# Side-chain edits in a minibinder against a Micromonospora sigma-70 region 2 domain protein

The target was an RNA polymerase sigma-70 region 2 domain-containing protein from Micromonospora.

Target sequence: MPVSPVYVVPGPESANDLVKRVADRDRAAFGRLYRRLVRVVFIQVCEIVGRPSVAVAVTRAVFVEVWQLAPRCAVGQVDGLAWVAAIADRRAAERLREIDGPPRPSAPDTTSSSVAN

Starting minibinder: MKKFRLIIEPEPNPDDPDIPFFNARIYDVDDDEDDEDYQAHAVYYDDDDDDDDYGFTVLVYSSNGKTYLFDFYPDELENFPDGVNELEVEIPEQ

Predicted starting complex, target first:
Amino acid sequence: MPVSPVYVVPGPESANDLVKRVADRDRAAFGRLYRRLVRVVFIQVCEIVGRPSVAVAVTRAVFVEVWQLAPRCAVGQVDGLAWVAAIADRRAAERLREIDGPPRPSAPDTTSSSVAN
Amino acid sequence: MKKFRLIIEPEPNPDDPDIPFFNARIYDVDDDEDDEDYQAHAVYYDDDDDDDDYGFTVLVYSSNGKTYLFDFYPDELENFPDGVNELEVEIPEQ
């Protein structure tokens, strides 16, 4: 029989508590954080990049970064939701610039650093 | 409801071998091509507070702007963790 979609009911743990557990490499906490936030992140990213297939890739990258950076960023975070949302904004904006192409870098320091390629 | 084949396999290029992502692809039941109207990715998780509640959670995004989550238990994934798993899923048509 084909599998039907599920509804996710958030548990009582805050996003901060889940991020702290992810910082300890807790895969269950990561899965709970992902299930809680992935739809909101995806909608946020879609609003920025405008293309669903691009938004899927960006959303994946957001959660890869969450997994990788939680050990470094768990201290001093005010709100895990805000932290994840900030990652989503940054990655979506970066991807949008790649897709749209044109804004020339206006920062004088970095425009001539072609050697860094 | 429309039926699809969901393919779950190990991540081909993990940045970190501990990353709990797998590749997920979704196809029409009769096609071998990626369905442009649907995209998927999967997260494996292990809930040590609930021994029976681990496997894959898959996000599917449709062109109608909706997202769908699917959960799979380990016994539904015959070739877990190293092989390719195929499952039939259903998604509401819009």

All structures and changes in binding described here were predicted by computation, and none was measured.

## The rim of the helical face

The first design carried D18E, in a binder loop where the aspartate only grazed target R27 and W67. The predicted verdict on D18E was essentially unchanged binding, and the starting design remained the parent sequence. The longer glutamate formed a salt bridge with target R25 and lay against W67. An exposed ion pair competes with water, which may explain why it added so little.

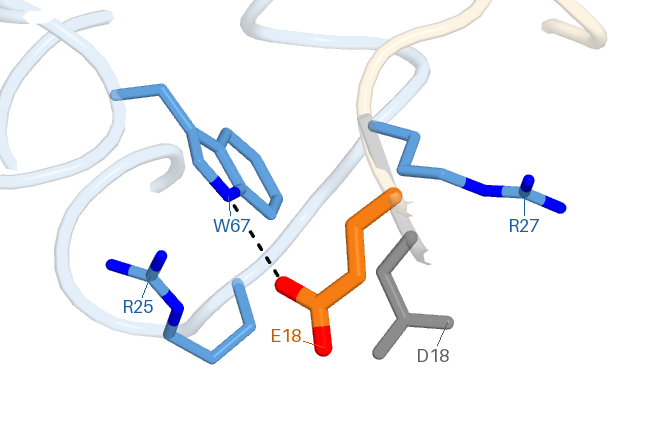
D18E beside target R25, R27 and W67, with the old side chain in gray, the new one in orange and the target's residues in blue. Here and below, any dashes link polar atoms that lie close in one sampled model; the text follows the consensus of the predictions, so the two can differ.

The next design combined Q39S in the binder's third strand with S62D in its fourth. Q39 had rested on target S53 and V56, while S62 had no lasting contact. Under these edits, the interface was predicted to become stronger, and both were carried forward. S39 no longer held the target, and D62 merely brushed target P52. Binder I19 gained target F30, but several other contacts lapsed. These shifts did not explain the gain, and neither edit could be credited alone.

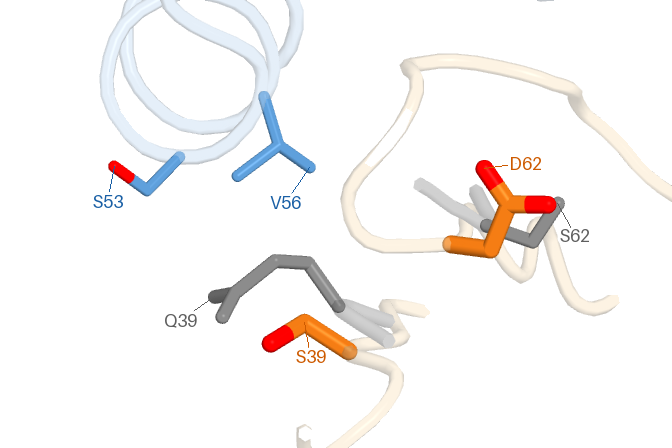
Q39S and S62D, with target S53 and V56.

Y45R replaced a binder loop tyrosine that lay on target A28 and G31. Carrying Y45R, the modelled complex appeared more stable than that of the parent sequence, and the edit was kept. The arginine found no steady partner, but binder P20, H41 and Y44 settled against target W67, R60 and R27, respectively. H41 let go of target Y34, and I19 of target F30. Removing the ring may have let the neighbors reseat, although the contacts gave no firm explanation.

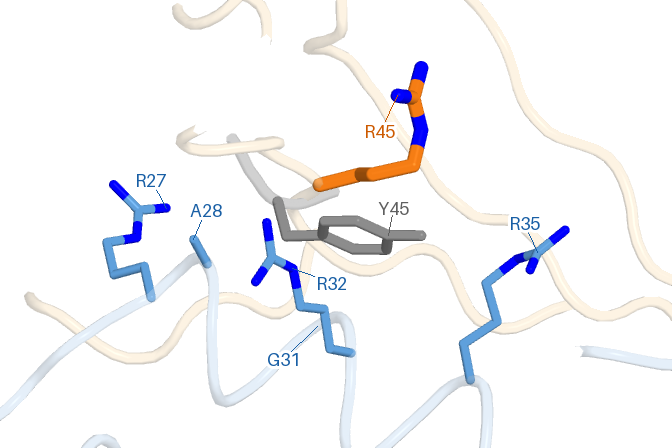
Y45R among target R27, A28, G31, R32 and R35.

## The target's N-terminal tail and the area around R35

S63V and E90D were made together. Binder S63, in a loop, skimmed target P52, and E90, in the sixth strand, leaned on target P2. The predicted verdict on the pair was greatly reduced binding, so it was discarded. V63 stayed at the margin of P52, while D90 lost its hold on the tail. Aspartate keeps the charge of glutamate but is one methylene shorter, so reach may have mattered, though the valine could also have been responsible.

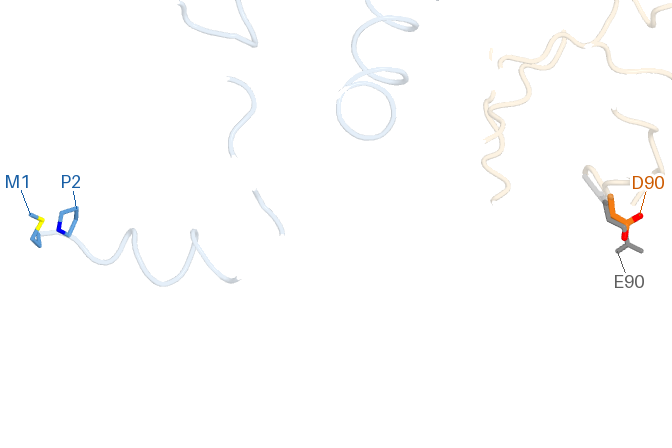
E90D near target M1 and P2.

Another design paired L69I with V84T. Binder L69, in the fifth strand, lay against target R35, and V84 sat in a loop without a regular target partner. Under these edits, the interface was predicted to become much weaker, and both were dropped. No reliable bound arrangement emerged, so new contacts could not be assigned. Isoleucine branches closer to the backbone than leucine, and threonine replaces a methyl of valine with a hydroxyl. Either might have upset the packing.

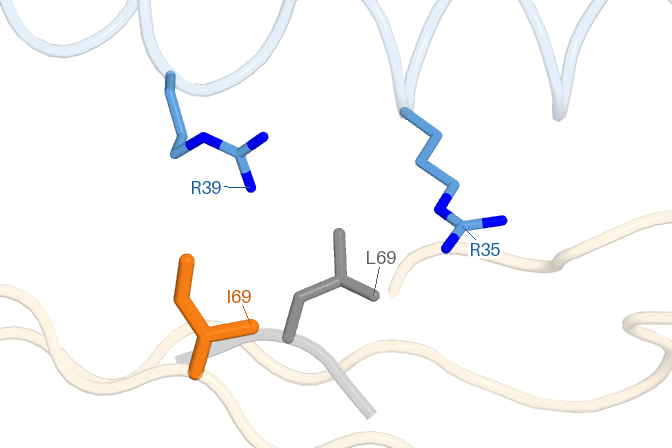
L69I with target R35 and R39.

T57S removed a methyl group from a fourth-strand binder residue that rested on target R35. Carrying T57S, the modelled complex appeared less stable than that of the parent sequence, and threonine was retained. The serine still touched R35 and even hydrogen-bonded to it, while binder L69 shifted from R35 to target V6. Threonine's branched side chain favors a strand and offers some nonpolar surface, and this was probably worth more than the added bond.

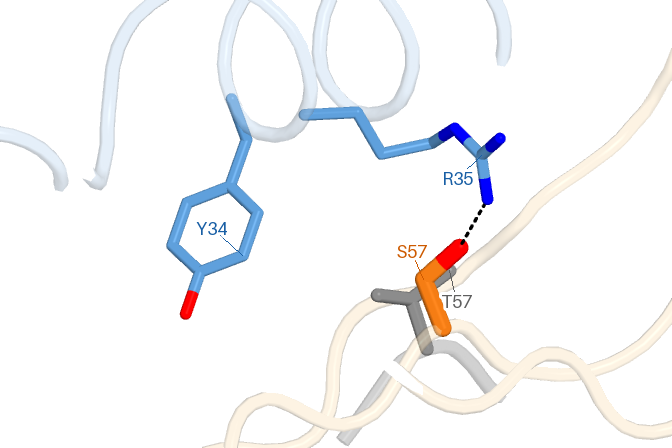
T57S next to target Y34 and R35.

## Binder loops and the strands between them

D15E lengthened an acidic binder loop residue that had no persistent contact with the target. The predicted verdict on D15E was reduced binding, and it was not adopted. The glutamate found no partner either, and the only new contact was between binder H41 and target T59. The contacts left the loss unexplained, though aspartate may have suited the shape of the loop better.

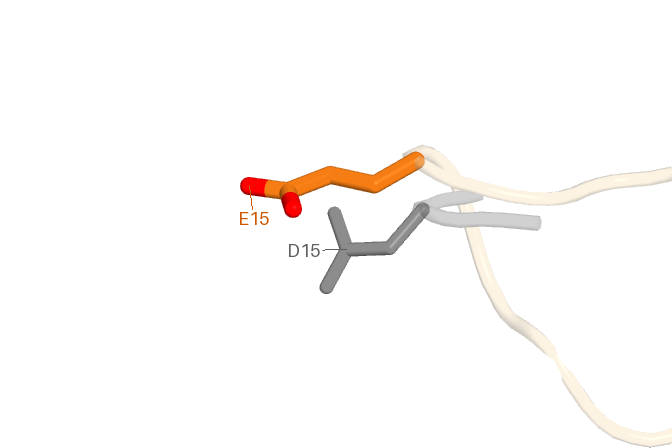
D15E, with no target residue near enough to be drawn.

S63K was then combined with F70L. Binder S63 lay at the fringe of target P52, and F70, in the fifth strand, covered target V3. Under this pair, the interface was predicted to become weaker, and the parent sequence stood. K63 hardly engaged P52, and L70 no longer held V3, although binder H41 recovered a hydrogen bond to target Y34. The smaller leucine plausibly offered the tail too little surface, but an effect of the lysine could not be excluded.

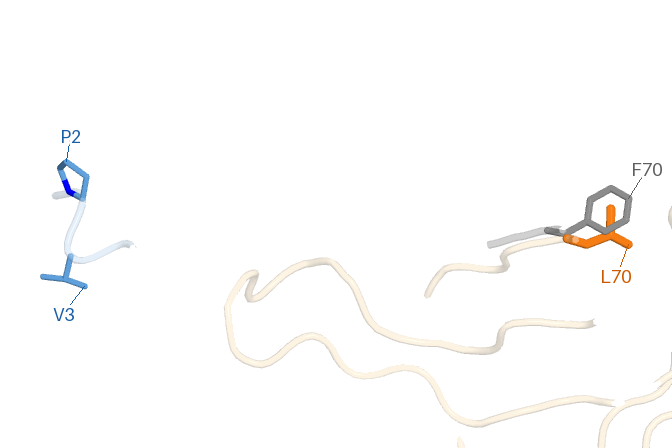
F70L near target P2 and V3.

I19K put a charged side chain in a binder loop where isoleucine nestled against target V64 and W67. Carrying I19K, the modelled complex appeared far less stable than that of the parent sequence, and the edit was rejected. The binder could no longer be placed on the target with confidence. Lysine presumably matched this nonpolar patch poorly, and nearby target R25 and R27 may have repelled it.

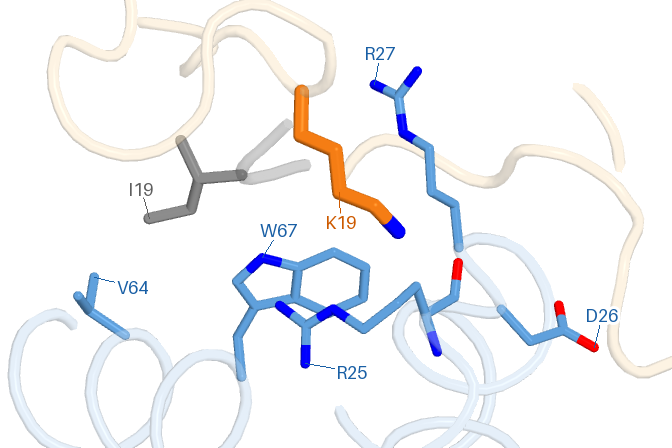
I19K laid onto the pose of the parent sequence, with target R25, D26, R27, V64 and W67.

## The central strands and their neighbors

S39Y and T57W introduced aromatic rings into the binder's third and fourth strands. S39 had only glanced off target V56, and T57 sat against target R35. The predicted verdict on these edits was sharply reduced binding, and neither was kept. Y39 reached target S53 and V56, and W57 spread over target G31, R32 and R35. However, binder D71 lost its salt bridge with R35, and binder T67 left target F42. The added bulk may have displaced existing interactions, although the blame could not be divided between the rings.

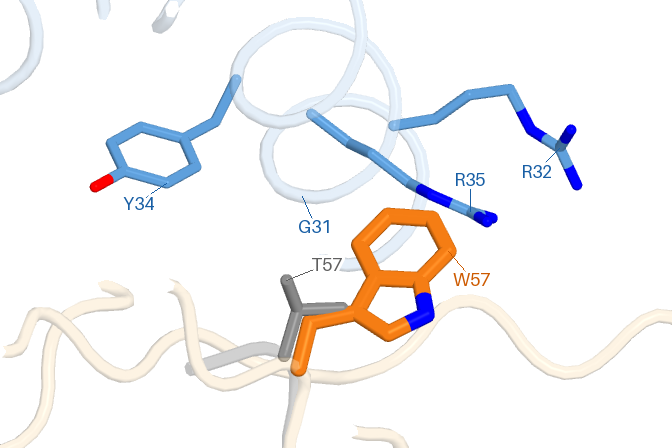
T57W with target G31, R32, Y34 and R35.

F22Y and V89W enlarged residues in the binder's second and sixth strands. F22 had no stable target contact, and V89 just reached target P2. Under these edits, the interface was predicted to become far weaker, so they were set aside. Y22 came only marginally against target R60, and W89 made no lasting contact. Since neither original residue contributed much directly, one or both edits may have disturbed the binder's own packing.

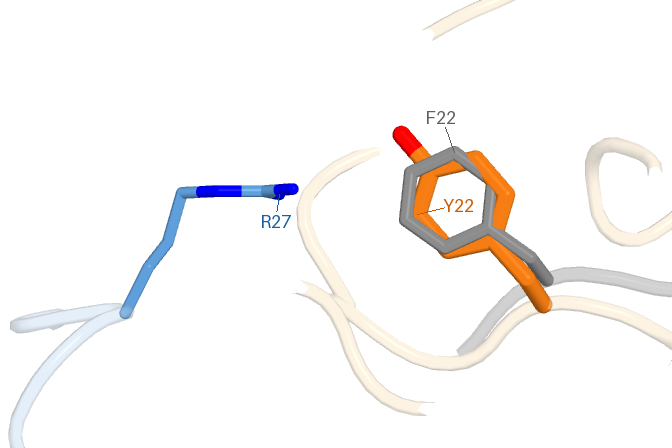
F22Y, with target R27.

D46P altered the binder loop after the third strand, where the aspartate touched target A28. Carrying D46P, the modelled complex appeared more stable than that of the parent sequence, and this design became the new parent. The proline lay against both R27 and A28 of the target. Farther away, binder D15 formed a salt bridge with target R60 and met V64, and binder D16 hydrogen-bonded to target Q68. Binder I19 gave up V64, and P20 left target F30 and W67. Proline restricts the backbone and presents a nonpolar ring, so it may have steadied the loop in a pose that favored the new polar contacts.

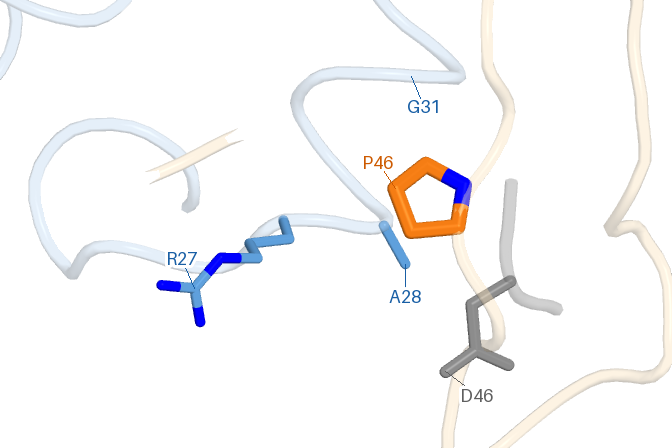
D46P beside target R27, A28 and G31.

T57S was next made in the proline-containing parent, where binder T57 still rested on target R35. The predicted verdict on T57S was greatly reduced binding, and it was left out again. Serine kept the contact, this time without a hydrogen bond, and binder L69 also met R35. With no contact lost, the likely cause was again the missing methyl group and its support of the strand.

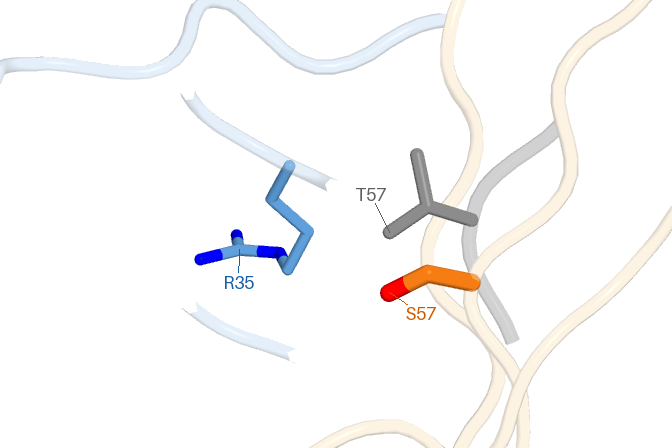
T57S against target R35.

## The surface from target F42 to W67

E11D shortened a binder loop residue that formed a salt bridge with target R60. Under E11D, the interface was predicted to become much weaker, and glutamate stayed. The bridge survived, but the loop's other contacts rearranged. Binder D16 traded its hydrogen bond to target Q68 for contact with W67, and binder I19 left target R27 and gained V64. The shorter acid may have pulled the loop out of position to reach the same arginine.

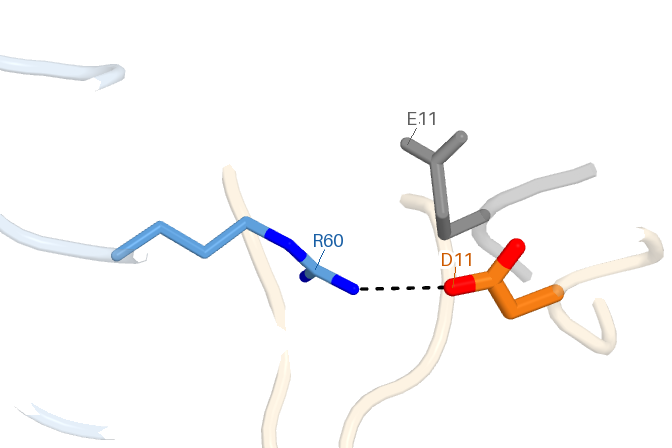
E11D with target R60.

Y61A removed a ring from the binder's fourth strand that spanned target F42, P52 and V56. Carrying Y61A, the modelled complex appeared much less stable than that of the parent sequence, and the edit went no further. Alanine retained only F42, and binder D15 and D16 lost their links to target R60, V64 and Q68. A methyl group probably could not cover this broad nonpolar patch or hold the binder at the same angle.

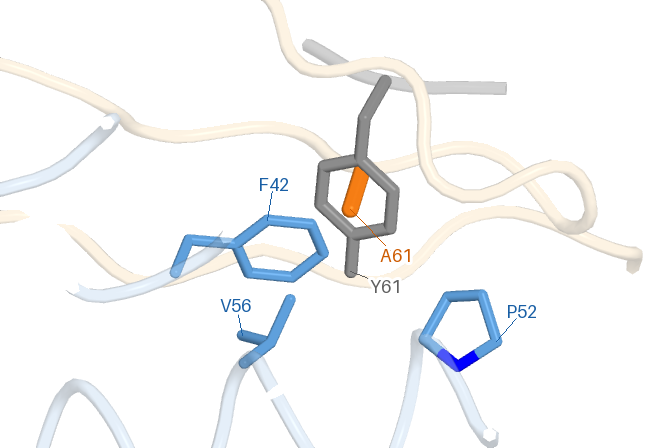
Y61A facing target F42, P52 and V56.

D15E was paired with G83E, both in binder loops. D15 now formed a salt bridge with target R60 and touched V64, whereas G83 had no steady partner. The predicted verdict on the pair was strongly reduced binding, and the parent sequence was retained. E15 only brushed R60 and V64, E83 found no partner, and binder D16 lost its bond to target Q68. The result agreed with the earlier preference for aspartate at position 15, but losing a flexible glycine may also have contributed.

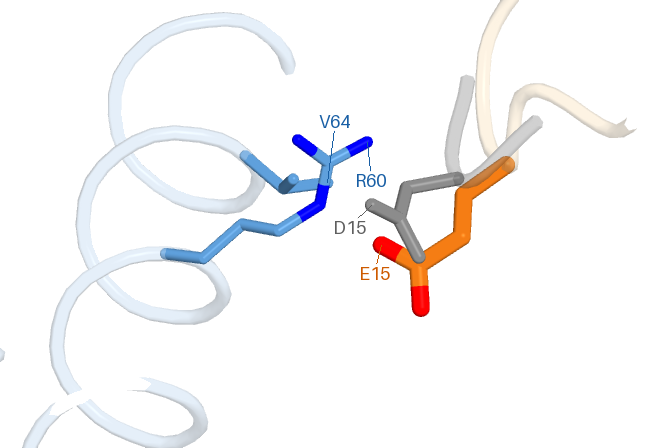
D15E near target R60 and V64.

I19L exchanged one isomer for another in the binder loop, where isoleucine now touched target R27, F30 and W67. Under I19L, the interface was predicted to become far weaker, and the edit was not taken up. Leucine kept F30 and W67 but swapped R27 for target V64. Binder D15 lost V64, and binder V43 slipped off target R35 and V38. Taken with I19K, this suggested that the site depended on isoleucine's shape as well as its nonpolar character.

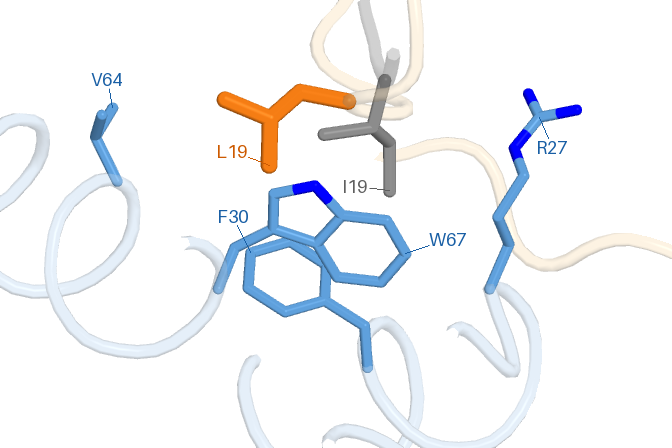
I19L among target R27, F30, V64 and W67.

## The assembled interface

The best design carried Q39S, Y45R, D46P and S62D. It was predicted to bind far better than the starting design, and its interface was modelled with confidence.

Final minibinder: MKKFRLIIEPEPNPDDPDIPFFNARIYDVDDDEDDEDYSAHAVYRPDDDDDDDYGFTVLVYDSNGKTYLFDFYPDELENFPDGVNELEVEIPEQ

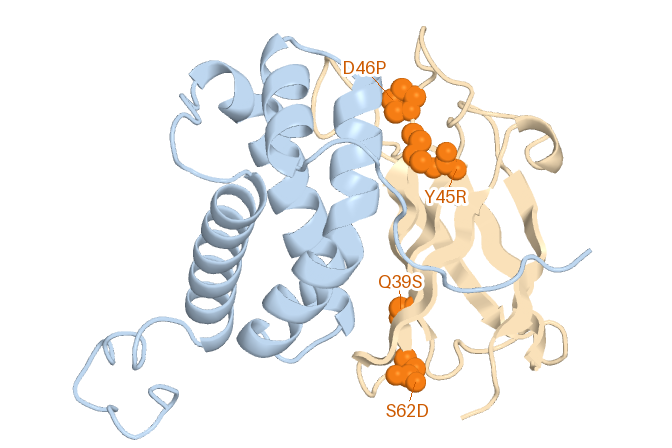
The final complex, with the target in pale blue, the binder in pale orange and the side chains that differ from the start as orange spheres.

The predictions favored closely fitted nonpolar side chains on the target's helices: binder I19 against target F30 and W67, a large ring such as Y61 across target F42, P52 and V56, and T57 on target R35. At the rim, they favored proline at binder position 46 and arginine over tyrosine at 45, along with the combination of S39 and D62.

The target's arginines were met by acids, with binder E11 and D15 at R60, D71 at R35, and D48 and D51 at R32. Length mattered where it was tested, with glutamate preferred at position 11 and aspartate at 15. Along the target's N-terminal tail, binder L69 and E88 made backbone hydrogen bonds, F70 covered V3 through P5, and E90 touched P2, though none of these was tested alone.

The predictions argued against lysine or leucine at binder position 19 and against trimming position 57 or 61. Designs that added aromatic bulk at 39 and 57, or at 22 and 89, also fared poorly. Overall, they favored preserving the fit of existing contacts over adding an isolated hydrogen bond or salt bridge.